# Shaping a minibinder for an XRE family transcriptional regulator

A tyrosine stands near the start of one of the target's helices, just past a threonine and a valine, where a loop runs into the first turn. The target is an XRE family transcriptional regulator from Burkholderiales, possibly a single domain of it, and its partner is a 94-residue minibinder. Nobody has measured binding here: every structure and effect comes from computer prediction.

Target sequence: MQSSRLNPPAQKDLRRAFAEAIVERRNELAVSQEMLAEACDLSVSYVSLLERGQRNLTVYSAAKLAAALGMQTSQLVLLAEAKLKNLKRQ

Starting binder: SDLEEEIEELEDQIYEVERQLYNAFKKNGLKPRYEDEDEDSIFLAIMRFFDNGEKYNNPEIKELFLKLIELEKQLDEAEQELDEEEEEDDEDDD

The two are predicted to dock like this:
């Protein structure tokens, strides 16, 4: 949670939606977190936190992740929105 | 720590730029899909328009995206540096 702001618990659904989208696509490509981190020039710890929904995704990191996952940034967003819709139905 | 303060300051600056981008989208007739103006709706709108920068051909929007990317690079670097400093705390695995 960002320290200077009140973020309601519902915003964690977006982090989980992106985490699920990244995990799903990485598994489709059969690449490890280490390989993804190297491709994005991010630490393995950072990628692990993102995939566990424990770190907010920035636009910059999202663009790097999408490129490493063989997709446009807008395609990653669409996948995450589909995941978000399913989380809210639960 | 000084690094945690830097991260907080960067996060505040990023949010302000994101709000400026969102307002620039509306000013230029690029209505976000979501009617709510919370942080999630703003972030998703920015992400959706990220790939279409050339399509908008708007100097204000392009400049704001460049500013956002620069701030986010600094944030990514600071957060990764903080993770290295807290390596022992990461061993507690939650």
């Amino acid at each position: 949670m960002q320290s200077s702001r009140l973020n309601p618990p519902a915003q964690k659904d977006l982090r989980r939606a992106f985490a699920e989208a990244i995990v799903e696509r990485r598994n489709e490509l059969a690449v490890s977190q280490e390989m993804l981190a190297e491709a994005c020039d991010l630490s393995v710890s950072y990628v692990s936190l993102l995939e566990r929904g424990q770190r907010n995704l920035t636009v910059y990191s999202a663009a790097k992740l999408a490129a490493a996952l063989g997709m446009q940034t807008s395609q990653l967003v669409l996948l995450a929105e589909a995941k978000l819709k399913n989380l809210k139905r639960q | 720590s000084d690094l945690e303060e830097e991260i907080e300051e960067l996060e505040d600056q990023i949010y302000e730029v994101e709000r400026q981008l969102y307002n620039a989208f509306k000013k230029n007739g690029l209505k976000p899909r979501y009617e709510d103006e919370d942080e999630d709706s703003i972030f998703l709108a920015i992400m959706r328009f990220f790939d279409n920068g050339e399509k908008y051909n708007n100097p204000e929007i392009k400049e704001l995206f460049l500013k956002l990317i620069e701030l986010e690079k600094q944030l990514d670097e600071a957060e990764q540096e903080l993770d290295e400093e807290e390596e022992e705390d990461d061993e507690d695995d939650d």

That tyrosine is the target's Y60. The binder's third helix runs past it, while the second helix covers a largely hydrophobic patch that includes the target's F18, V59 and V77. All substitutions are in the binder, and each mutant is made from and compared with the template, the best design so far.

## M47→L

M47, in the binder's second helix, lies against the target's V59, A62, T73 and V77. What happens when leucine takes its place?

Prediction: The modelled interface improves greatly. L47 keeps those partners and adds the target's F18. A branched, less flexible side chain probably fills this hydrophobic hollow more snugly. This mutant becomes the template.

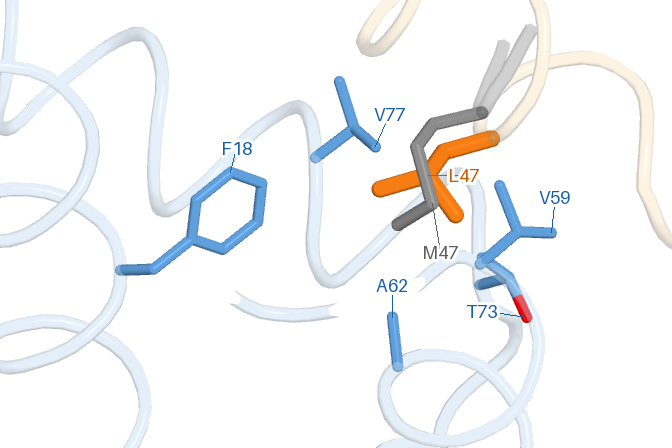
M47→L, with the old side chain in gray, the new one in orange and the target's F18, V59, A62, T73 and V77 in blue. Only one of the repeated predictions is pictured each time, with dashes for its possible hydrogen bonds; the text follows the consensus of the predictions, so the two can differ.

## I69→L

In the third helix, I69 rests on the target's Y60. Does its isomer leucine behave any differently?

Prediction: The mutant is predicted to bind worse. L69 still meets Y60, and the binder even gains contacts with the target's L14 and Y46, so the contacts leave the loss unexplained. I69 stays.

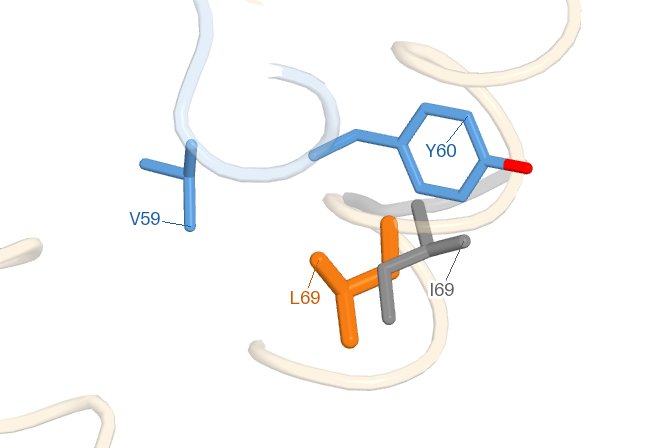
I69→L beside the target's V59 and Y60.

## D40→S, L44→W and D83→F

D40 touches the target's Q11 and L14, L44 meets L14 and F18, and D83, in the third helix, forms a salt bridge with R55. How does the binder respond to a serine and two aromatic rings?

Prediction: A large predicted loss follows, and the template stands. S40 loses steady contact, W44 extends to the target's V77, A80, E81 and L84, and F83 trades the salt bridge for S45 and L49. The binder shifts, and its L47 leaves the target's T73. The extra bulk may displace it, though no single substitution can be blamed.

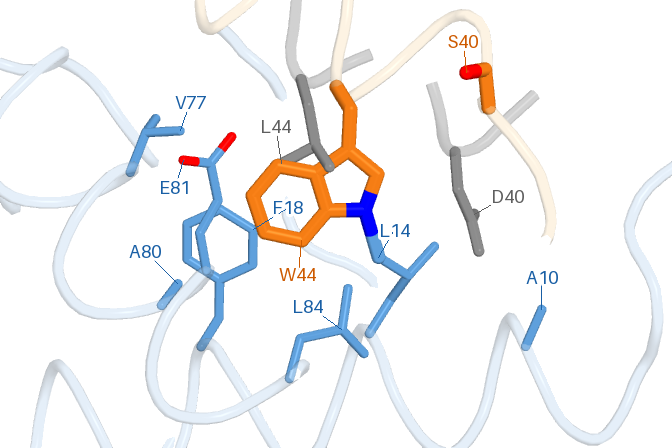
L44→W and D40→S, with the target's A10, L14, F18, V77, A80, E81 and L84.

## E72→M

E72, in the third helix, lies against the target's T58 and V59 and hydrogen-bonds to the backbone of V59 and Y60. What does methionine, similar in length but nonpolar, do here?

Prediction: It is expected to hurt badly, and the binder can no longer be placed reliably. The first turn of a helix exposes backbone NH groups, which a carboxylate can cap and methionine cannot. Losing that cap is the likely cause. E72 stays.

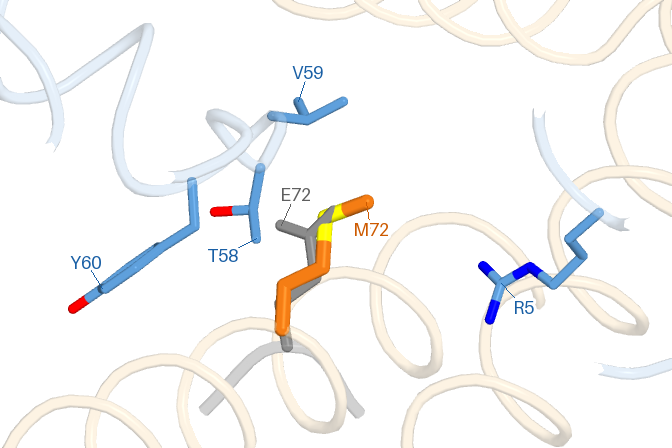
E72→M near the target's R5, T58, V59 and Y60.

## E8→D, E72→Q and L75→I

E8, in the first helix, has no lasting target contact, E72 caps the target's backbone, and L75 only grazes T58. What comes of three conservative substitutions?

Prediction: The modelled interface deteriorates sharply, so none is kept. Q72 retains the backbone hydrogen bonds, while D8 and I75 make no steady contact. The binder moves, parting its L47 from the target's T73 and its L68 from V59. A neutral amide may cap the helix less well than a carboxylate, but the other substitutions could contribute.

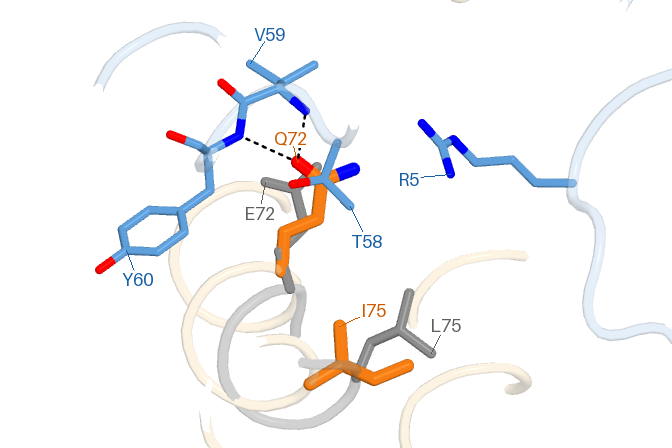
E72→Q and L75→I, with the target's R5, T58, V59 and Y60.

## E8→Y, E18→D and R48→K

E8 stays clear of the target, E18 in the same helix brushes V59, and R48, in the second helix, now only skims the target's S74 and V77. Do these peripheral positions matter?

Prediction: This combination is predicted to bind worse and is dropped. K48 forms a salt bridge with the target's E81, Y8 and D18 have no steady partners, and the binder shifts. The cause cannot be singled out, but a new salt bridge evidently guarantees nothing.

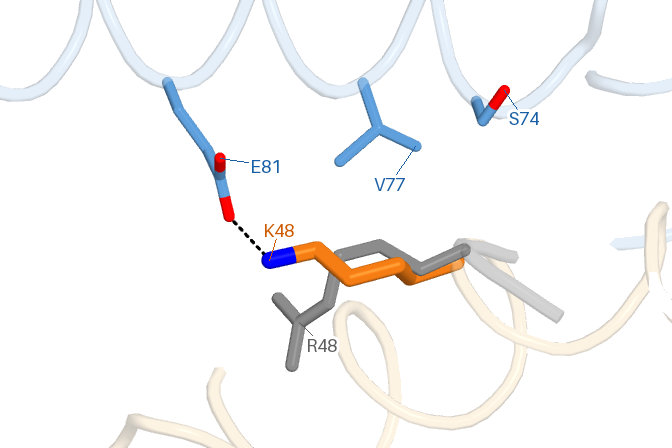
R48→K beside the target's S74, V77 and E81.

## I69→M

I69 still leans on the target's Y60. How does a longer, unbranched side chain fare?

Prediction: The result is a predicted loss, although M69 reaches the target's V59 as well as Y60. With leucine also falling short, isoleucine's branch close to the backbone may be what suits this spot. The template is unchanged.

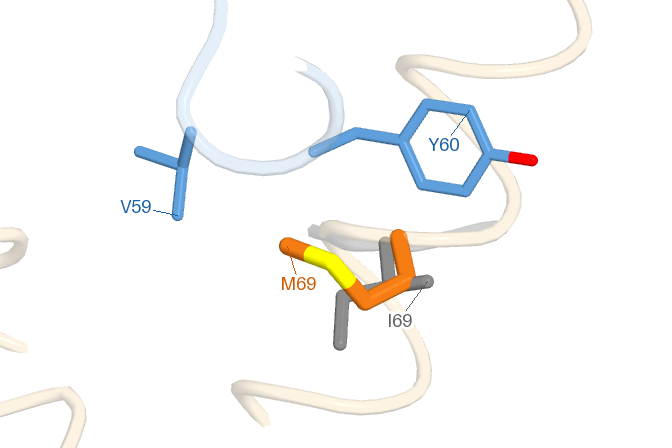
M69 in place of I69, next to the target's V59 and Y60.

## L47→I, D51→W and D76→G

L47 fills the hollow between the target's F18, V59, A62, T73 and V77. D51 hydrogen-bonds to T73, and D76, in the third helix, lightly touches Y46, T58 and S61. What follows when all three change?

Prediction: The mutant is predicted to bind far worse, with no dependable placement, and is set aside. Isoleucine could fit the hollow poorly, tryptophan replaces a small hydrogen-bond acceptor with bulk, and glycine tends to loosen helices. Any of these might be responsible.

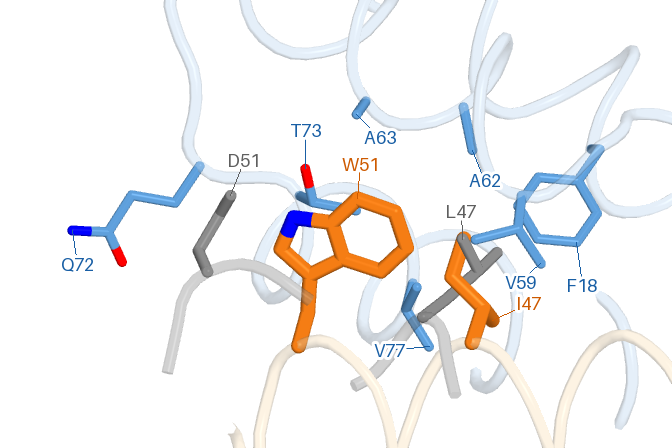
L47→I and D51→W, with the target's F18, V59, A62, A63, Q72, T73 and V77.

## E39→L

E39, early in the second helix, has no regular partner on the target. What does a hydrophobic residue do there?

Prediction: The modelled interface deteriorates, even though L39 reaches the target's Q11. Perhaps this polar edge offers leucine too little burial, but the contacts give no clear reason. E39 remains.

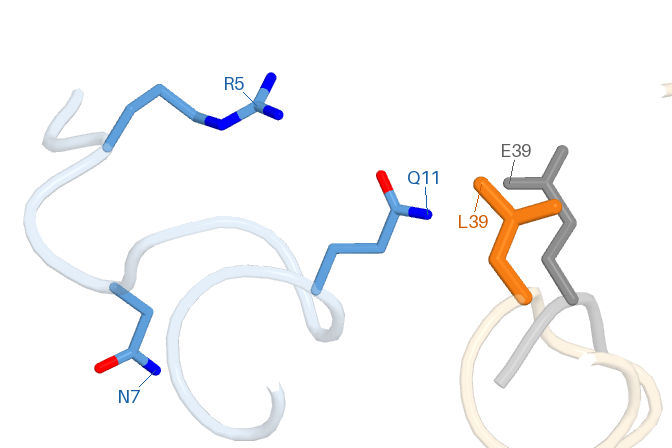
E39→L near the target's R5, N7 and Q11.

## F65→M, D76→R and Q80→Y

Along the third helix, F65 and Q80 lack steady target contacts, and D76 just brushes the target's Y46, T58 and S61. What is the effect of replacing them together?

Prediction: They bring a predicted gain, and all three enter the template. M65 settles against the target's Y60, R76 lies along Y46 and hydrogen-bonds to Y46, T58 and S61, and Y80 grazes S43 and S45. The binder's E72 also gains a hydrogen bond to T58. Arginine's reach plausibly suits these hydroxyl groups, but the credit belongs to the set.

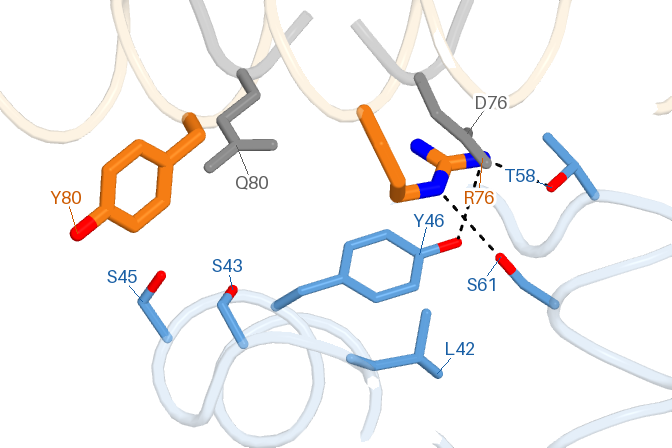
D76→R and Q80→Y, with the target's L42, S43, S45, Y46, T58 and S61.

## E72→Y

E72 now hydrogen-bonds to the target's T58 and to the backbone of V59, Y60 and S61. How does tyrosine, with its own hydroxyl, compare?

Prediction: The predicted loss is large, and no trustworthy binding arrangement emerges. Tyrosine lacks the charge, as methionine does, and its ring is probably too bulky for the capping position. The template keeps E72.

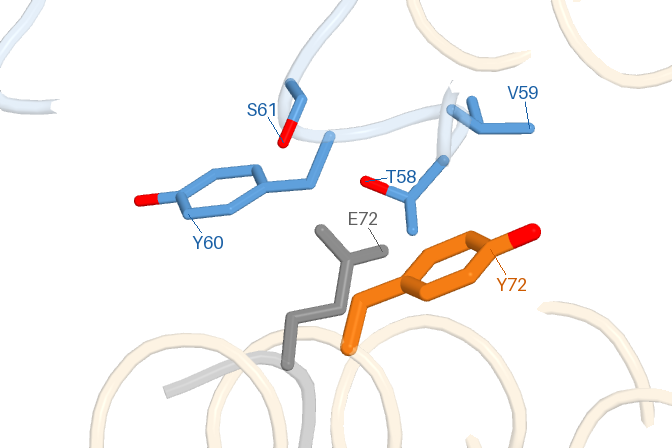
E72→Y at the target's T58, V59, Y60 and S61.

## F50→I

F50, in the second helix, spreads over the target's V59, Y60, A63 and T73. What does swapping the ring for isoleucine change?

Prediction: The modelled interface is about as good as before. I50 keeps only T73, which suggests that the ring's other contacts contribute little. With no clear gain, F50 stays.

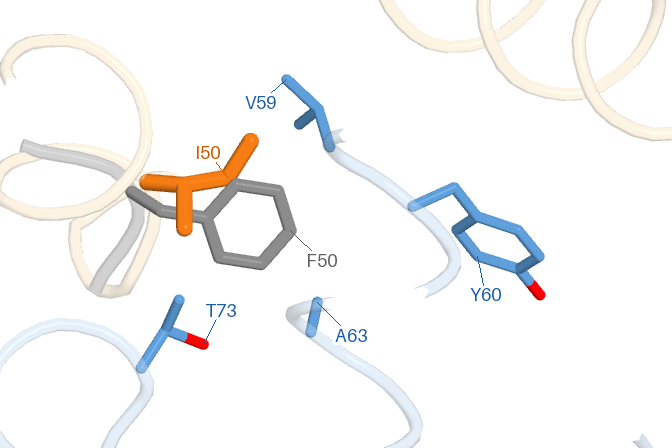
F50→I beside the target's V59, Y60, A63 and T73.

## E79→Q

E79, in the third helix, lies against the target's R55 and forms a salt bridge with it. What happens without the charge?

Prediction: It is expected neither to help nor to hurt. Q79 still touches R55, while the binder's R76 loses its hydrogen bonds to the target's Y46 and T58. The salt bridge may be worth little because water competes for both charges. E79 is retained.

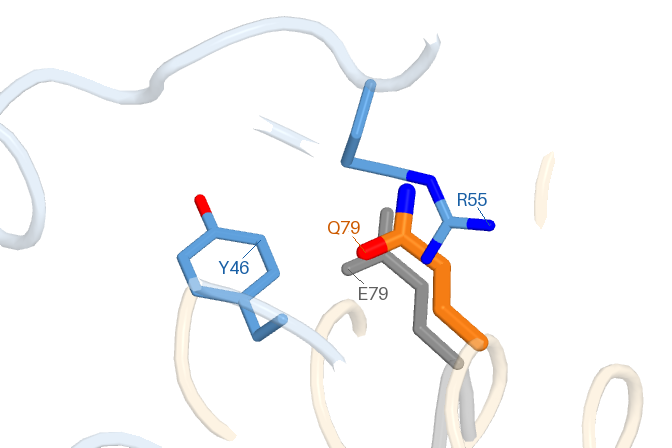
E79→Q, with the target's Y46 and R55.

## R33→Q, Y34→F and E72→D

From a binder loop, R33 forms a salt bridge and Y34 a hydrogen bond with the target's E81, while E72 caps the helix at V59 to S61. What results from trimming all three?

Prediction: The modelled interface deteriorates severely, and the template holds. Q33 and F34 lose steady contact, and the binder shifts. D72 hydrogen-bonds to the target's T58 and S61 but no longer to the backbone. Aspartate seems too short for the cap, though losing the links to E81 may also matter.

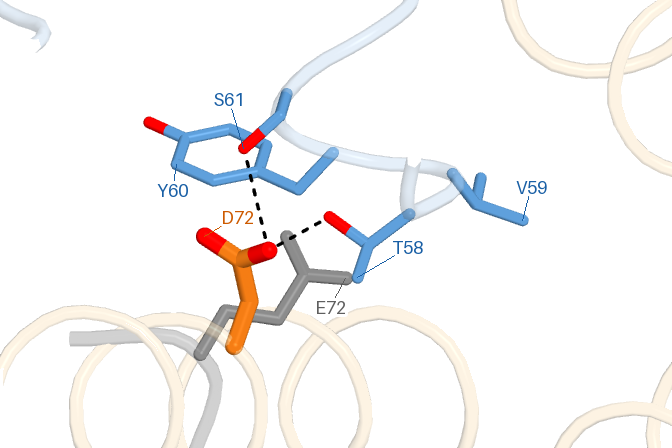
E72→D beside the target's T58, V59, Y60 and S61.

## F50→D

F50 again covers the target's V59, Y60, A63 and T73. What about a small, charged side chain in its place?

Prediction: Predicted binding is essentially unchanged. D50 hardly reaches T73, and small gains and losses appear elsewhere. Since isoleucine is tolerated too, this position probably lies at the rim, where a charge can face water. F50 carries on in the template.

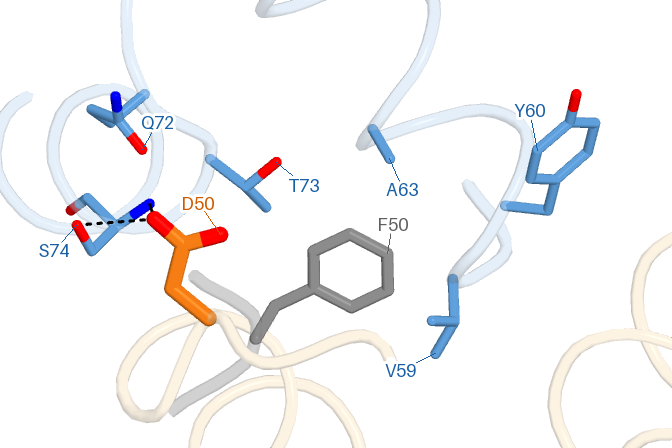
F50→D, with the target's V59, Y60, A63, Q72, T73 and S74.

## R48→M

In the present template, R48 touches the target's V77 and forms a salt bridge with E81. How does uncharged methionine compare?

Prediction: The mutant is predicted to bind better and becomes the template. M48 gives up the salt bridge and lies across the target's S74, V77 and L78. This largely nonpolar helix face probably favors a hydrophobic chain over a charged tip.

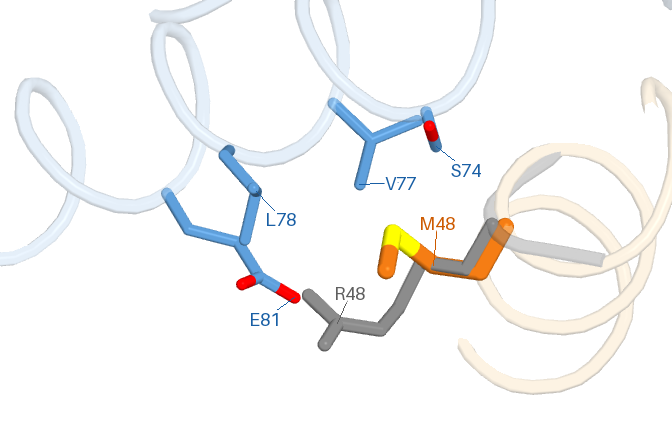
R48→M against the target's S74, V77, L78 and E81.

## What the predictions favor

The best design carries M47→L, R48→M, F65→M, D76→R and Q80→Y. It is predicted to bind far better than the start, with a confidently modelled interface.

Final binder: SDLEEEIEELEDQIYEVERQLYNAFKKNGLKPRYEDEDEDSIFLAILMFFDNGEKYNNPEIKELMLKLIELEKQLREAEYELDEEEEEDDEDDD

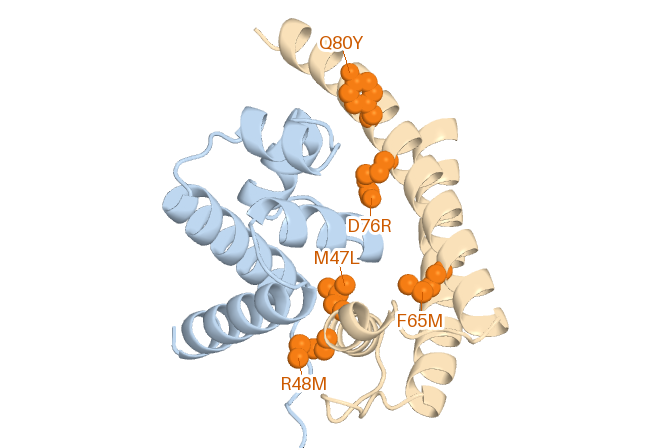
The whole final complex, with the target in pale blue, the binder in pale orange and side chains that differ from the start as orange spheres.

The predictions favor a close hydrophobic fit from the binder's second helix: leucine at 47 among the target's V59, A62, T73 and V77, and methionine at 48 over V77 and L78. The binder's F43 and L44 complete this surface against the target's F18, and its D51 hydrogen-bonds to the backbone at the edge.

On the third helix, they favor glutamate at 72, whose length and charge appear suited to capping the target's backbone at V59 to S61, and isoleucine at 69 against Y60. M65, R76 and Y80 are expected to help as a group. Binder positions 50 and 79 tolerate the substitutions tried.

The changes to avoid are replacing the binder's E72 or I69, putting leucine at 39, and any that push L47 out of its seat. Extra contacts and salt bridges alone are a poor guide to predicted binding at this site.